Student: The target is the addiction module toxin RelE from Bacteroides. Target sequence: MLVFYSIQAFRNALTKLCSKPKEGYGSVVKDICNSFKDKSIEEIRINRDMVLNEDNFTIIKFRVPNSGQKLSKKDGFRLIYLVHKQREEITFLYIYPKRGPQGLITLKDNDIISLLKDYVDEKQDLVSHDIADNLG
The binder is a nanobody. Starting sequence: QVQLQESGGGLVQAGGSLRLSCAASGSISSNFLLTWYRQAPGKQREWVATMDDLGLKFYASSVEGRFTLSRDNAKNTVYLQMNSLKPEDTAVYYCNLFTGSRDYWGQGTQVTVSS

Backbone model:
Amino acid sequence: MLVFYSIQAFRNALTKLCSKPKEGYGSVVKDICNSFKDKSIEEIRINRDMVLNEDNFTIIKFRVPNSGQKLSKKDGFRLIYLVHKQREEITFLYIYPKRGPQGLITLKDNDIISLLKDYVDEKQDLVSHDIADNLG
Amino acid sequence: QVQLQESGGGLVQAGGSLRLSCAASGSISSNFLLTWYRQAPGKQREWVATMDDLGLKFYASSVEGRFTLSRDNAKNTVYLQMNSLKPEDTAVYYCNLFTGSRDYWGQGTQVTVSS
Repeated sequence: MLVFYSIQAFRNALTKLCSKPKEGYGSVVKDICNSFKDKSIEEIRINRDMVLNEDNFTIIKFRVPNSGQKLSKKDGFRLIYLVHKQREEITFLYIYPKRGPQGLITLKDNDIISLLKDYVDEKQDLVSHDIADNLG
Repeated sequence: QVQLQESGGGLVQAGGSLRLSCAASGSISSNFLLTWYRQAPGKQREWVATMDDLGLKFYASSVEGRFTLSRDNAKNTVYLQMNSLKPEDTAVYYCNLFTGSRDYWGQGTQVTVSS
């Protein structure tokens, strides 16, 4: 059974995305949840844009559609998450859109290191999420 | 307090190898990141490779396949094995330990790769 967590940087990014409804990012939570619903750990690990792959851990950049704007995975969101293989745990690290006012070309290496520092500081007290309840 | 000491730098011809060491003094908390950075003259410091307490390792694309992190638990030391060295790898290499919400830095070790 997969268990989901997040770090503060992900939650801050999510709040910012949804802070201006007219920008068209309101489906982001649903789109994330649909991407993980009924998935096995192996399906979550088999990914297109791996940042890092180790025996016990994988950091993944994943393309998520923006269903609210009818945008495909190419033009939707990018979700950065860490997979702890043995514990079957997923930790959401960051989320950003590809298009629109908050669009971002990509994350730089220093940004990834900063997310990992946040993870190290927070991993004793991570916030859990219920995929079936819109990350509740 | 944590103190870091880098060693293993030096002058090497292109295609050669060096092994850098980062030795940490004292007891480190169970949660950490150990990162190698490098800085060439006139350039910004760049990330090279990172290891965490659980064995997560990753590398900058410019060094992947050539550089390898490893850890000696008994010596509280992390190594950076640098193979197939190129002149563009010439830099001062810095070890950073992030633990307890703090960054600790070594003083750096010079790596010079001649053509």

Tutor: Every structure and effect discussed here is computed with a structure prediction model, which scores the interface; nothing is measured. Numbers run sequentially along each chain.

Student: Take F58I first. F58 is in the binder's CDR2 and packs against the target's L52, I59, I113 and L116. What does the mutation do to binding?

Tutor: It is predicted to enhance binding, so F58I is carried forward. Oddly, I58 keeps only the contact with the target's L52. Nearby, the binder's L56 gains the target's L116, while S101 loses a backbone hydrogen bond to the target's D121. The contacts don't really explain the gain.

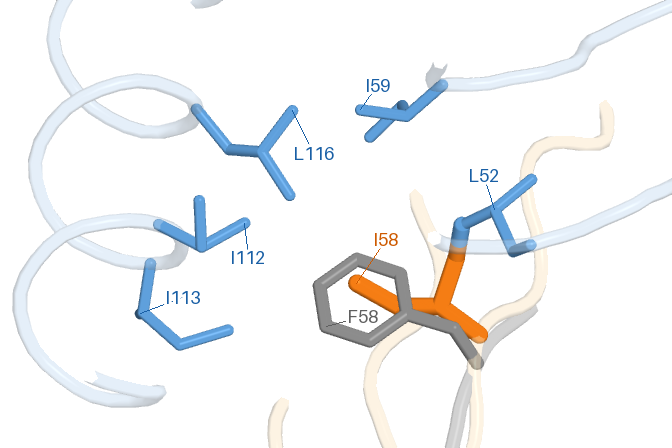
Close-up of F58I, with the old side chain in gray, the new one in orange and target residues including L52, I59, I113 and L116 in blue. Throughout, dashed lines are the polar contacts of just the one model drawn; a bond that most other predictions lack is treated as absent in the text.

Student: Next, L56F, also in CDR2. L56 sits among the target's L52, F57, I59 and L116. Does this variant bind more tightly than the best design so far?

Tutor: No; predicted binding is weaker, and L56 stays. F56 touches only the target's F57 and L116, losing L52 and I59. Perhaps the bulkier aromatic ring fits this greasy patch less well than leucine does.

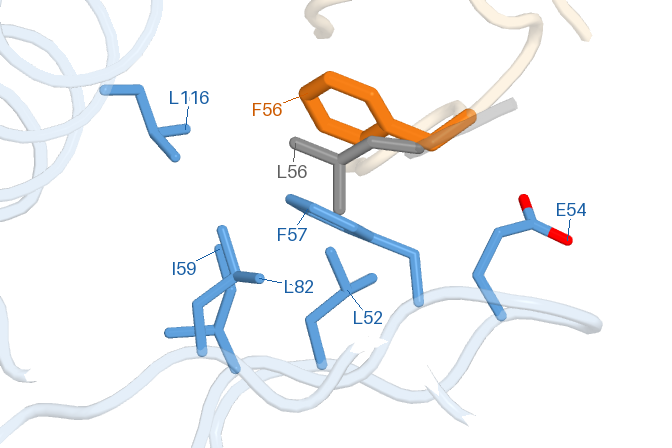
Close-up of L56F, with target residues including L52, F57, I59 and L116.

Student: Now two mutations together: S30N in CDR1 and F98L in CDR3. S30 has no steady contact with the target, while F98 packs on the target's K117, V120 and D121. What would you expect them to do to the strength of binding?

Tutor: Weaken it greatly, by the prediction, so neither is kept. The model can't place this variant reliably, which leaves no new contacts to interpret. Losing the aromatic ring at 98 may matter, but S30N changes at the same time, so the blame can't be assigned.

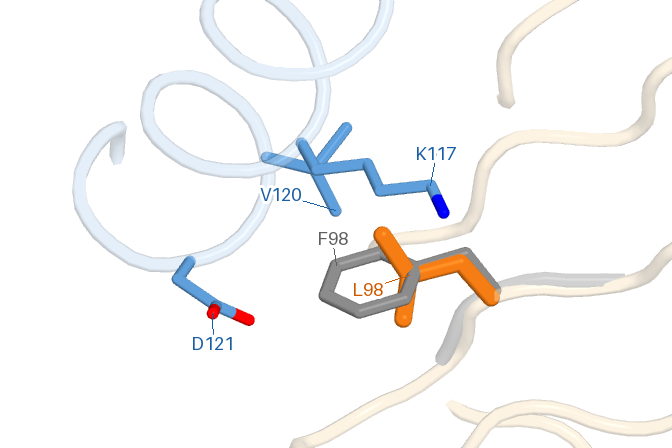
Close-up of F98L, with the variant laid onto the earlier design's pose near target residues K117, V120 and D121.

Student: Another pair: L33V in CDR1 and L56S in CDR2. L33 packs on the target's L116, K117 and V120; L56 still touches the target's L52, F57, I59 and L116. What happens to binding?

Tutor: The pair is predicted to impair it severely, and the best design so far stands. V33 loses the target's L116, and S56 swaps all its old partners for the target's E54. Both changes shrink a greasy side chain, and serine is polar too, so lost hydrophobic contact is a likely reason. The variant doesn't show which mutation costs more.

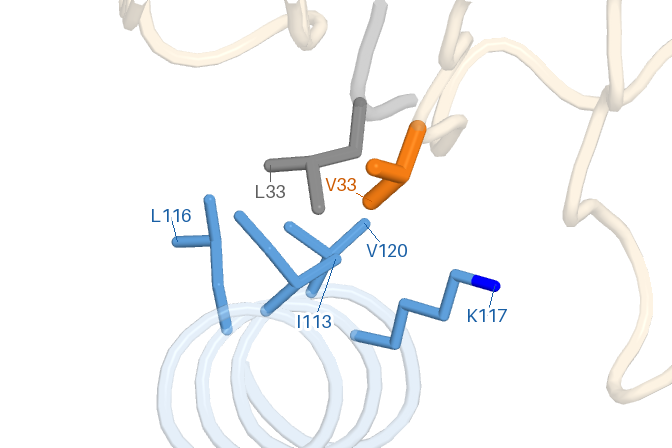
Close-up of L33V, with target residues I113, L116, K117 and V120.

Student: What about N31I in CDR1? N31 lies against the target's K123 and hydrogen-bonds to the target's Q124. Does the variant bind more tightly?

Tutor: No, the prediction is weaker binding, and N31 remains. I31 still touches the target's K123 and Q124, but the hydrogen bond is gone. A greasy side chain is probably a poor match for these polar neighbors.

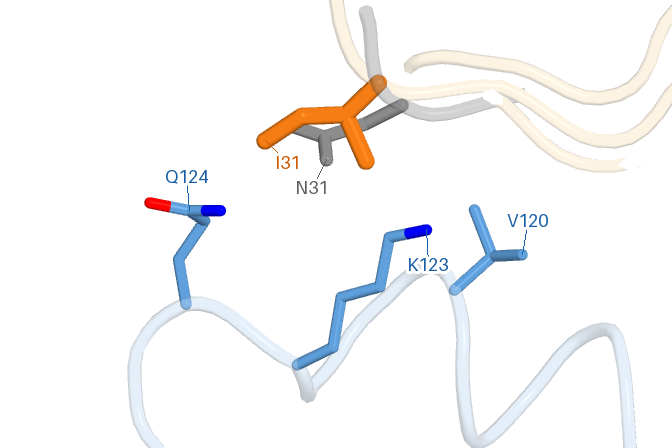
Close-up of N31I, with target residues V120, K123 and Q124.

Student: Then I58L, at the CDR2 position already changed once. I58 touches the target's L52. What would you expect for the strength of binding?

Tutor: Probably no real change; the prediction is about level, and I58 is retained. L58 touches the target's I59 instead of L52. The two side chains are similar in size and equally greasy, which may be why little shifts.

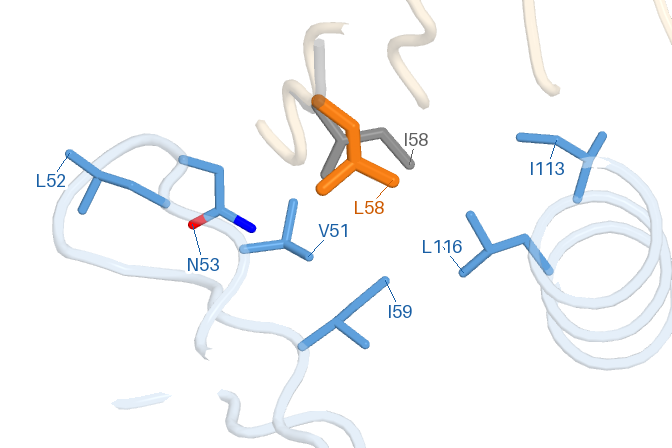
Close-up of I58L, with target residues including L52, I59, I113 and L116.

Student: Two more at once: F32W in CDR1 and F98Y in CDR3. F32 only grazes the target's V120, while F98 packs on the target's K117, V120 and D121. What do they do to binding?

Tutor: Together they are predicted to enhance it, and both are carried forward. W32 still only grazes the target's V120. Y98 keeps all of F98's partners and adds a hydrogen bond to the target's D121. That bond may help, since tyrosine keeps the ring and adds a polar group, but the variant doesn't separate the two mutations.

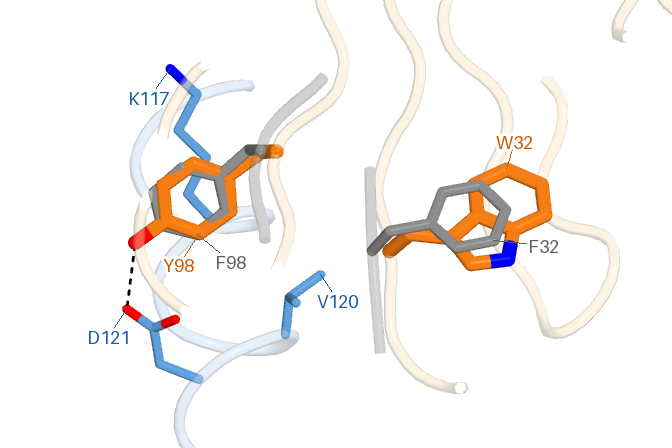
Close-up of F98Y and F32W, with target residues K117, V120 and D121.

Student: Now L54D in CDR2. L54 packs on the target's F57 and Y119. Does this variant bind more tightly than the best design so far?

Tutor: Yes, it is predicted to, and D54 joins the best design. D54 still touches the target's F57, loses Y119, and forms salt bridges with the target's R87 and K123. A negative charge placed between two positive ones is the likely reason.

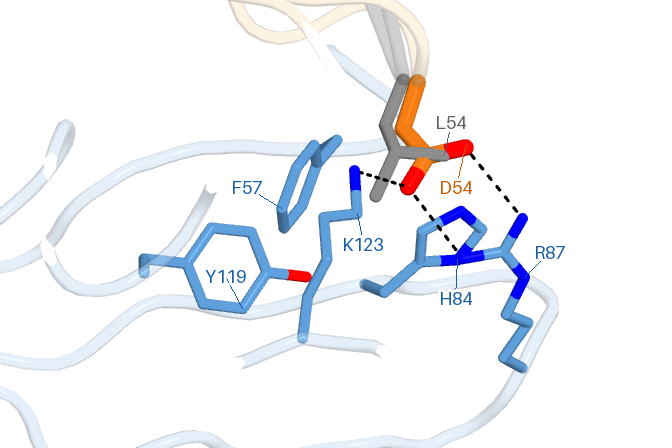
Close-up of L54D, with target residues including F57, R87, Y119 and K123.

Student: Next, L56I in CDR2 with S101K in CDR3. L56 now packs on the target's F57, T58, L82 and L116, and S101 hydrogen-bonds to the target's D121. What would you expect?

Tutor: Much weaker binding, according to the prediction; neither mutation is kept. I56 holds on to only the target's L82. K101 touches the target's D121 without the hydrogen bond, and the binder's D52 loses the target's F57. The shrunken contact at 56 probably contributes, but the two effects can't be separated.

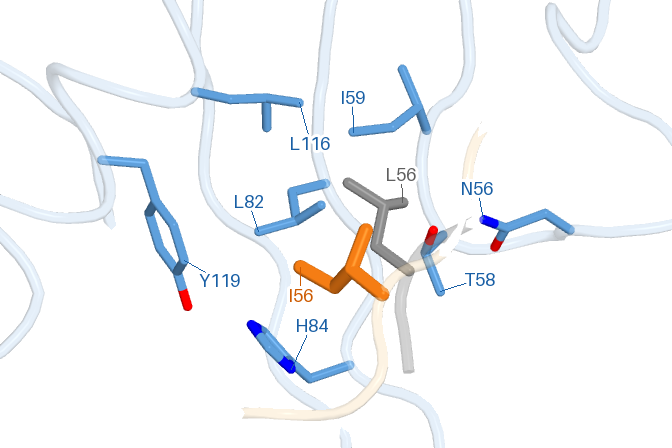
Close-up of L56I, with target residues including T58, L82 and L116.

Student: G55K puts a long, positive side chain into CDR2, where G55 barely reaches the target's F57. What does it do to binding?

Tutor: It is predicted to impair it, so G55 stays. K55 only brushes the target's N56, F57 and Q86. Meanwhile the neighboring D54 loses its salt bridge with the target's K123, and the binder's T50 and D52 lose contacts with the target's I113 and F57. The lost charge pairing is a plausible cause.

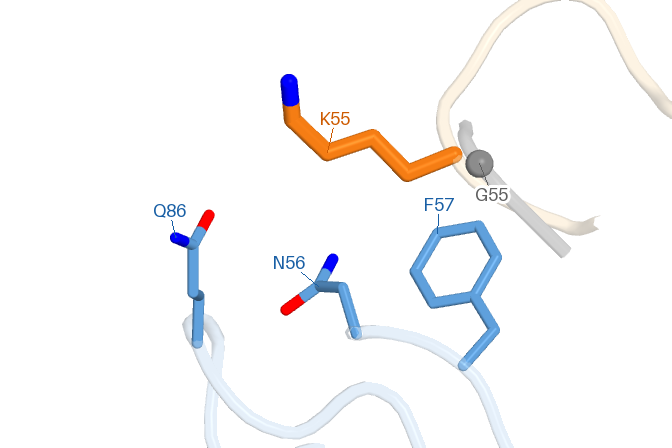
Close-up of G55K, with target residues N56, F57 and Q86.

Student: D53N, again in CDR2, removes a negative charge. D53 forms a salt bridge with the target's K123. Does the variant bind more tightly?

Tutor: No, predicted binding is essentially unchanged, and D53 is kept. N53 hydrogen-bonds to the target's K123 instead, though the binder's N31 loses its hydrogen bond to the target's Q124. Keeping a polar link to K123 may be enough here.

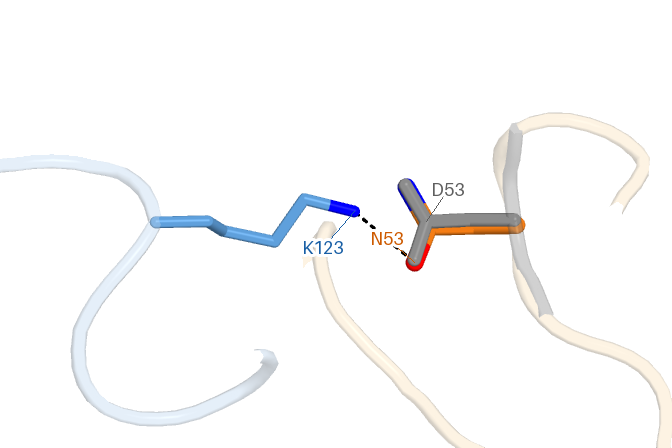
Close-up of D53N, with target residue K123.

Student: Back in CDR1, consider N31W. N31 packs on the target's K123 and Q124 and hydrogen-bonds to Q124. What would you expect for the strength of binding?

Tutor: Probably a loss: the variant is predicted to be weaker, and N31 stays. W31 touches the same two target residues but makes no hydrogen bond. As with N31I, a largely greasy side chain seems ill suited to polar surroundings.

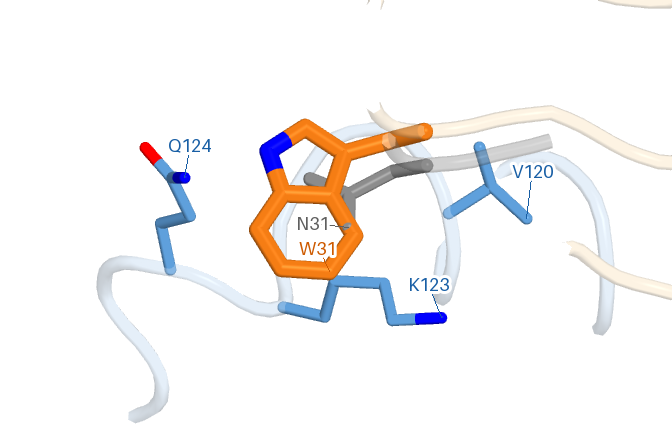
Close-up of N31W, with target residues V120, K123 and Q124.

Student: Next come G55D in CDR2 and S101N in CDR3. G55 just grazes the target's F57; S101 hydrogen-bonds to the target's D121. How does the pair affect binding?

Tutor: It is predicted to leave binding about the same, and the best design so far is not replaced. D55 also just grazes the target's F57. N101 only brushes the target's D121, without the hydrogen bond, and the binder's D52 loses F57. So that bond may matter little, unless G55D offsets its loss.

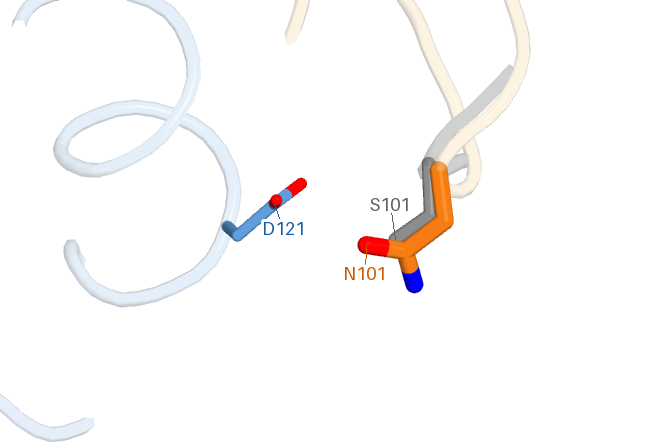
Close-up of S101N, with target residue D121.

Student: Now L33F in CDR1 with S101G in CDR3. L33 packs on the target's L116, and S101 hydrogen-bonds to the target's D121. Does this variant bind more tightly?

Tutor: No; it is predicted to be far weaker, and both original residues stay. The model gives no trustworthy placement, so there are no contacts to read. The larger ring at 33 may not fit, but S101G changes too, so that remains a guess.

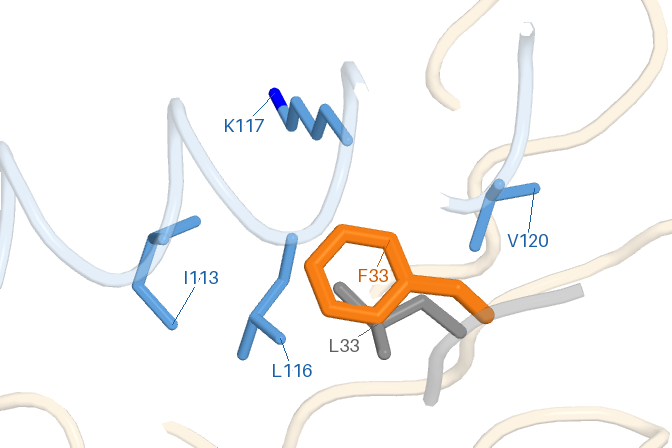
Close-up of L33F, with target residues I113, L116, K117 and V120.

Student: N31R in CDR1 comes with D103E in CDR3. N31 touches the target's K123 and Q124, with a hydrogen bond to Q124; D103 forms a salt bridge with the target's K117. What would you expect?

Tutor: Probably nothing much: the prediction is about level, and the pair is not carried forward. R31 touches the same target residues without the hydrogen bond, and E103 keeps the salt bridge, as its matching charge would suggest. Any opposing effects would be hidden in the pair.

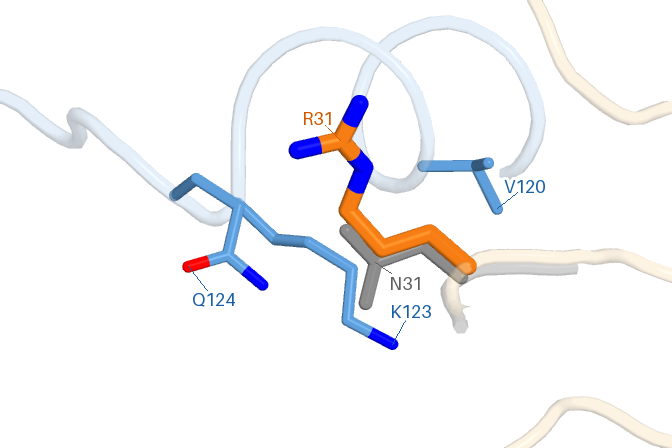
Close-up of N31R, with target residues V120, K123 and Q124.

Student: L33P in CDR1 is paired with S101F in CDR3. As before, L33 packs on the target's L116 and S101 hydrogen-bonds to the target's D121. What do these mutations do to binding?

Tutor: They are predicted to impair it severely, and neither is kept. The binder sits differently on the target: P33 touches the target's D49, and F101 grazes the target's I46. The original contacts of both residues are gone, but which mutation drives the shift is unclear.

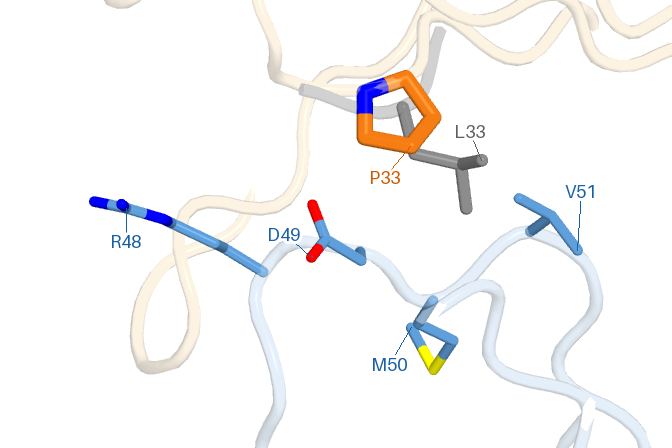
Close-up of L33P, with the old binder laid onto the new pose near target residues R48, D49, M50 and V51.

Student: Finally, L33I alone. L33 packs on the target's L116. Does this variant bind more tightly than the best design so far?

Tutor: No; predicted binding is far weaker, and L33 stays. Yet I33 touches the target's L116, K117 and V120, more than leucine does, while the binder's L56 loses the target's L82. The contacts don't account for so large a drop.

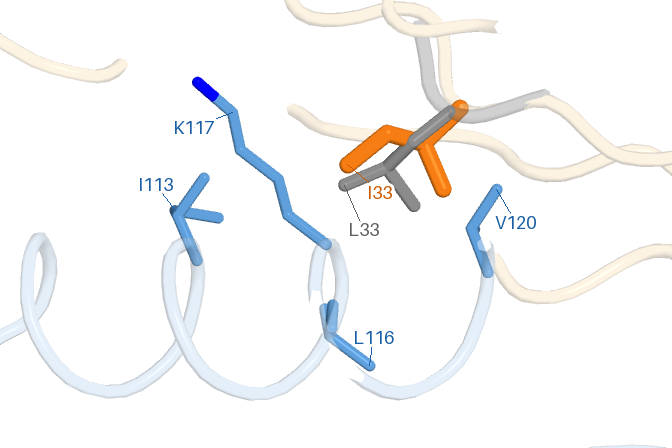
Close-up of L33I, with target residues I113, L116, K117 and V120.

Student: Which design ends up best?

Tutor: The one carrying F58I, F32W, F98Y and L54D, predicted to bind far better than the start. Final sequence: QVQLQESGGGLVQAGGSLRLSCAASGSISSNWLLTWYRQAPGKQREWVATMDDDGLKIYASSVEGRFTLSRDNAKNTVYLQMNSLKPEDTAVYYCNLYTGSRDYWGQGTQVTVSS

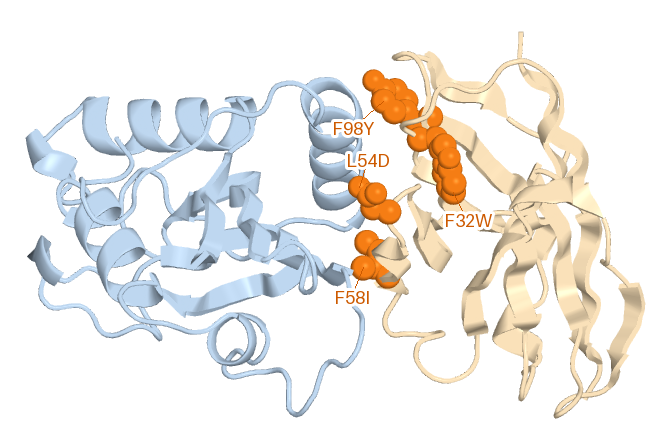
The whole final complex, with the target in pale blue, the binder in pale orange and the side chains that differ from the start as orange spheres.

Student: So what does this target want from a binder?

Tutor: The predictions favor a greasy center with charged and polar edges. At the center, keep leucine at 33, facing the target's L116: even isoleucine alone is predicted to cost a lot. Leucine also looks best at 56, against the target's F57, T58, L82 and L116; phenylalanine alone is worse, while serine and isoleucine were tested only alongside other mutations. Position 58 accepts isoleucine or leucine.

Around the target's R87 and K123, use negative charge at 54. Position 53 can be aspartate or asparagine, and 55 should avoid lysine. At 31, near the target's K123 and Q124, avoid isoleucine and tryptophan; asparagine serves well, and arginine seems tolerable, though it was tested only with D103E. An acid at 103 pairs with the target's K117.

At 98, an aromatic residue, ideally tyrosine, looks favorable beside the target's K117, V120 and D121, though neither mutation there was tested alone. Serine at 101 is a safe choice, but its own importance remains unsettled.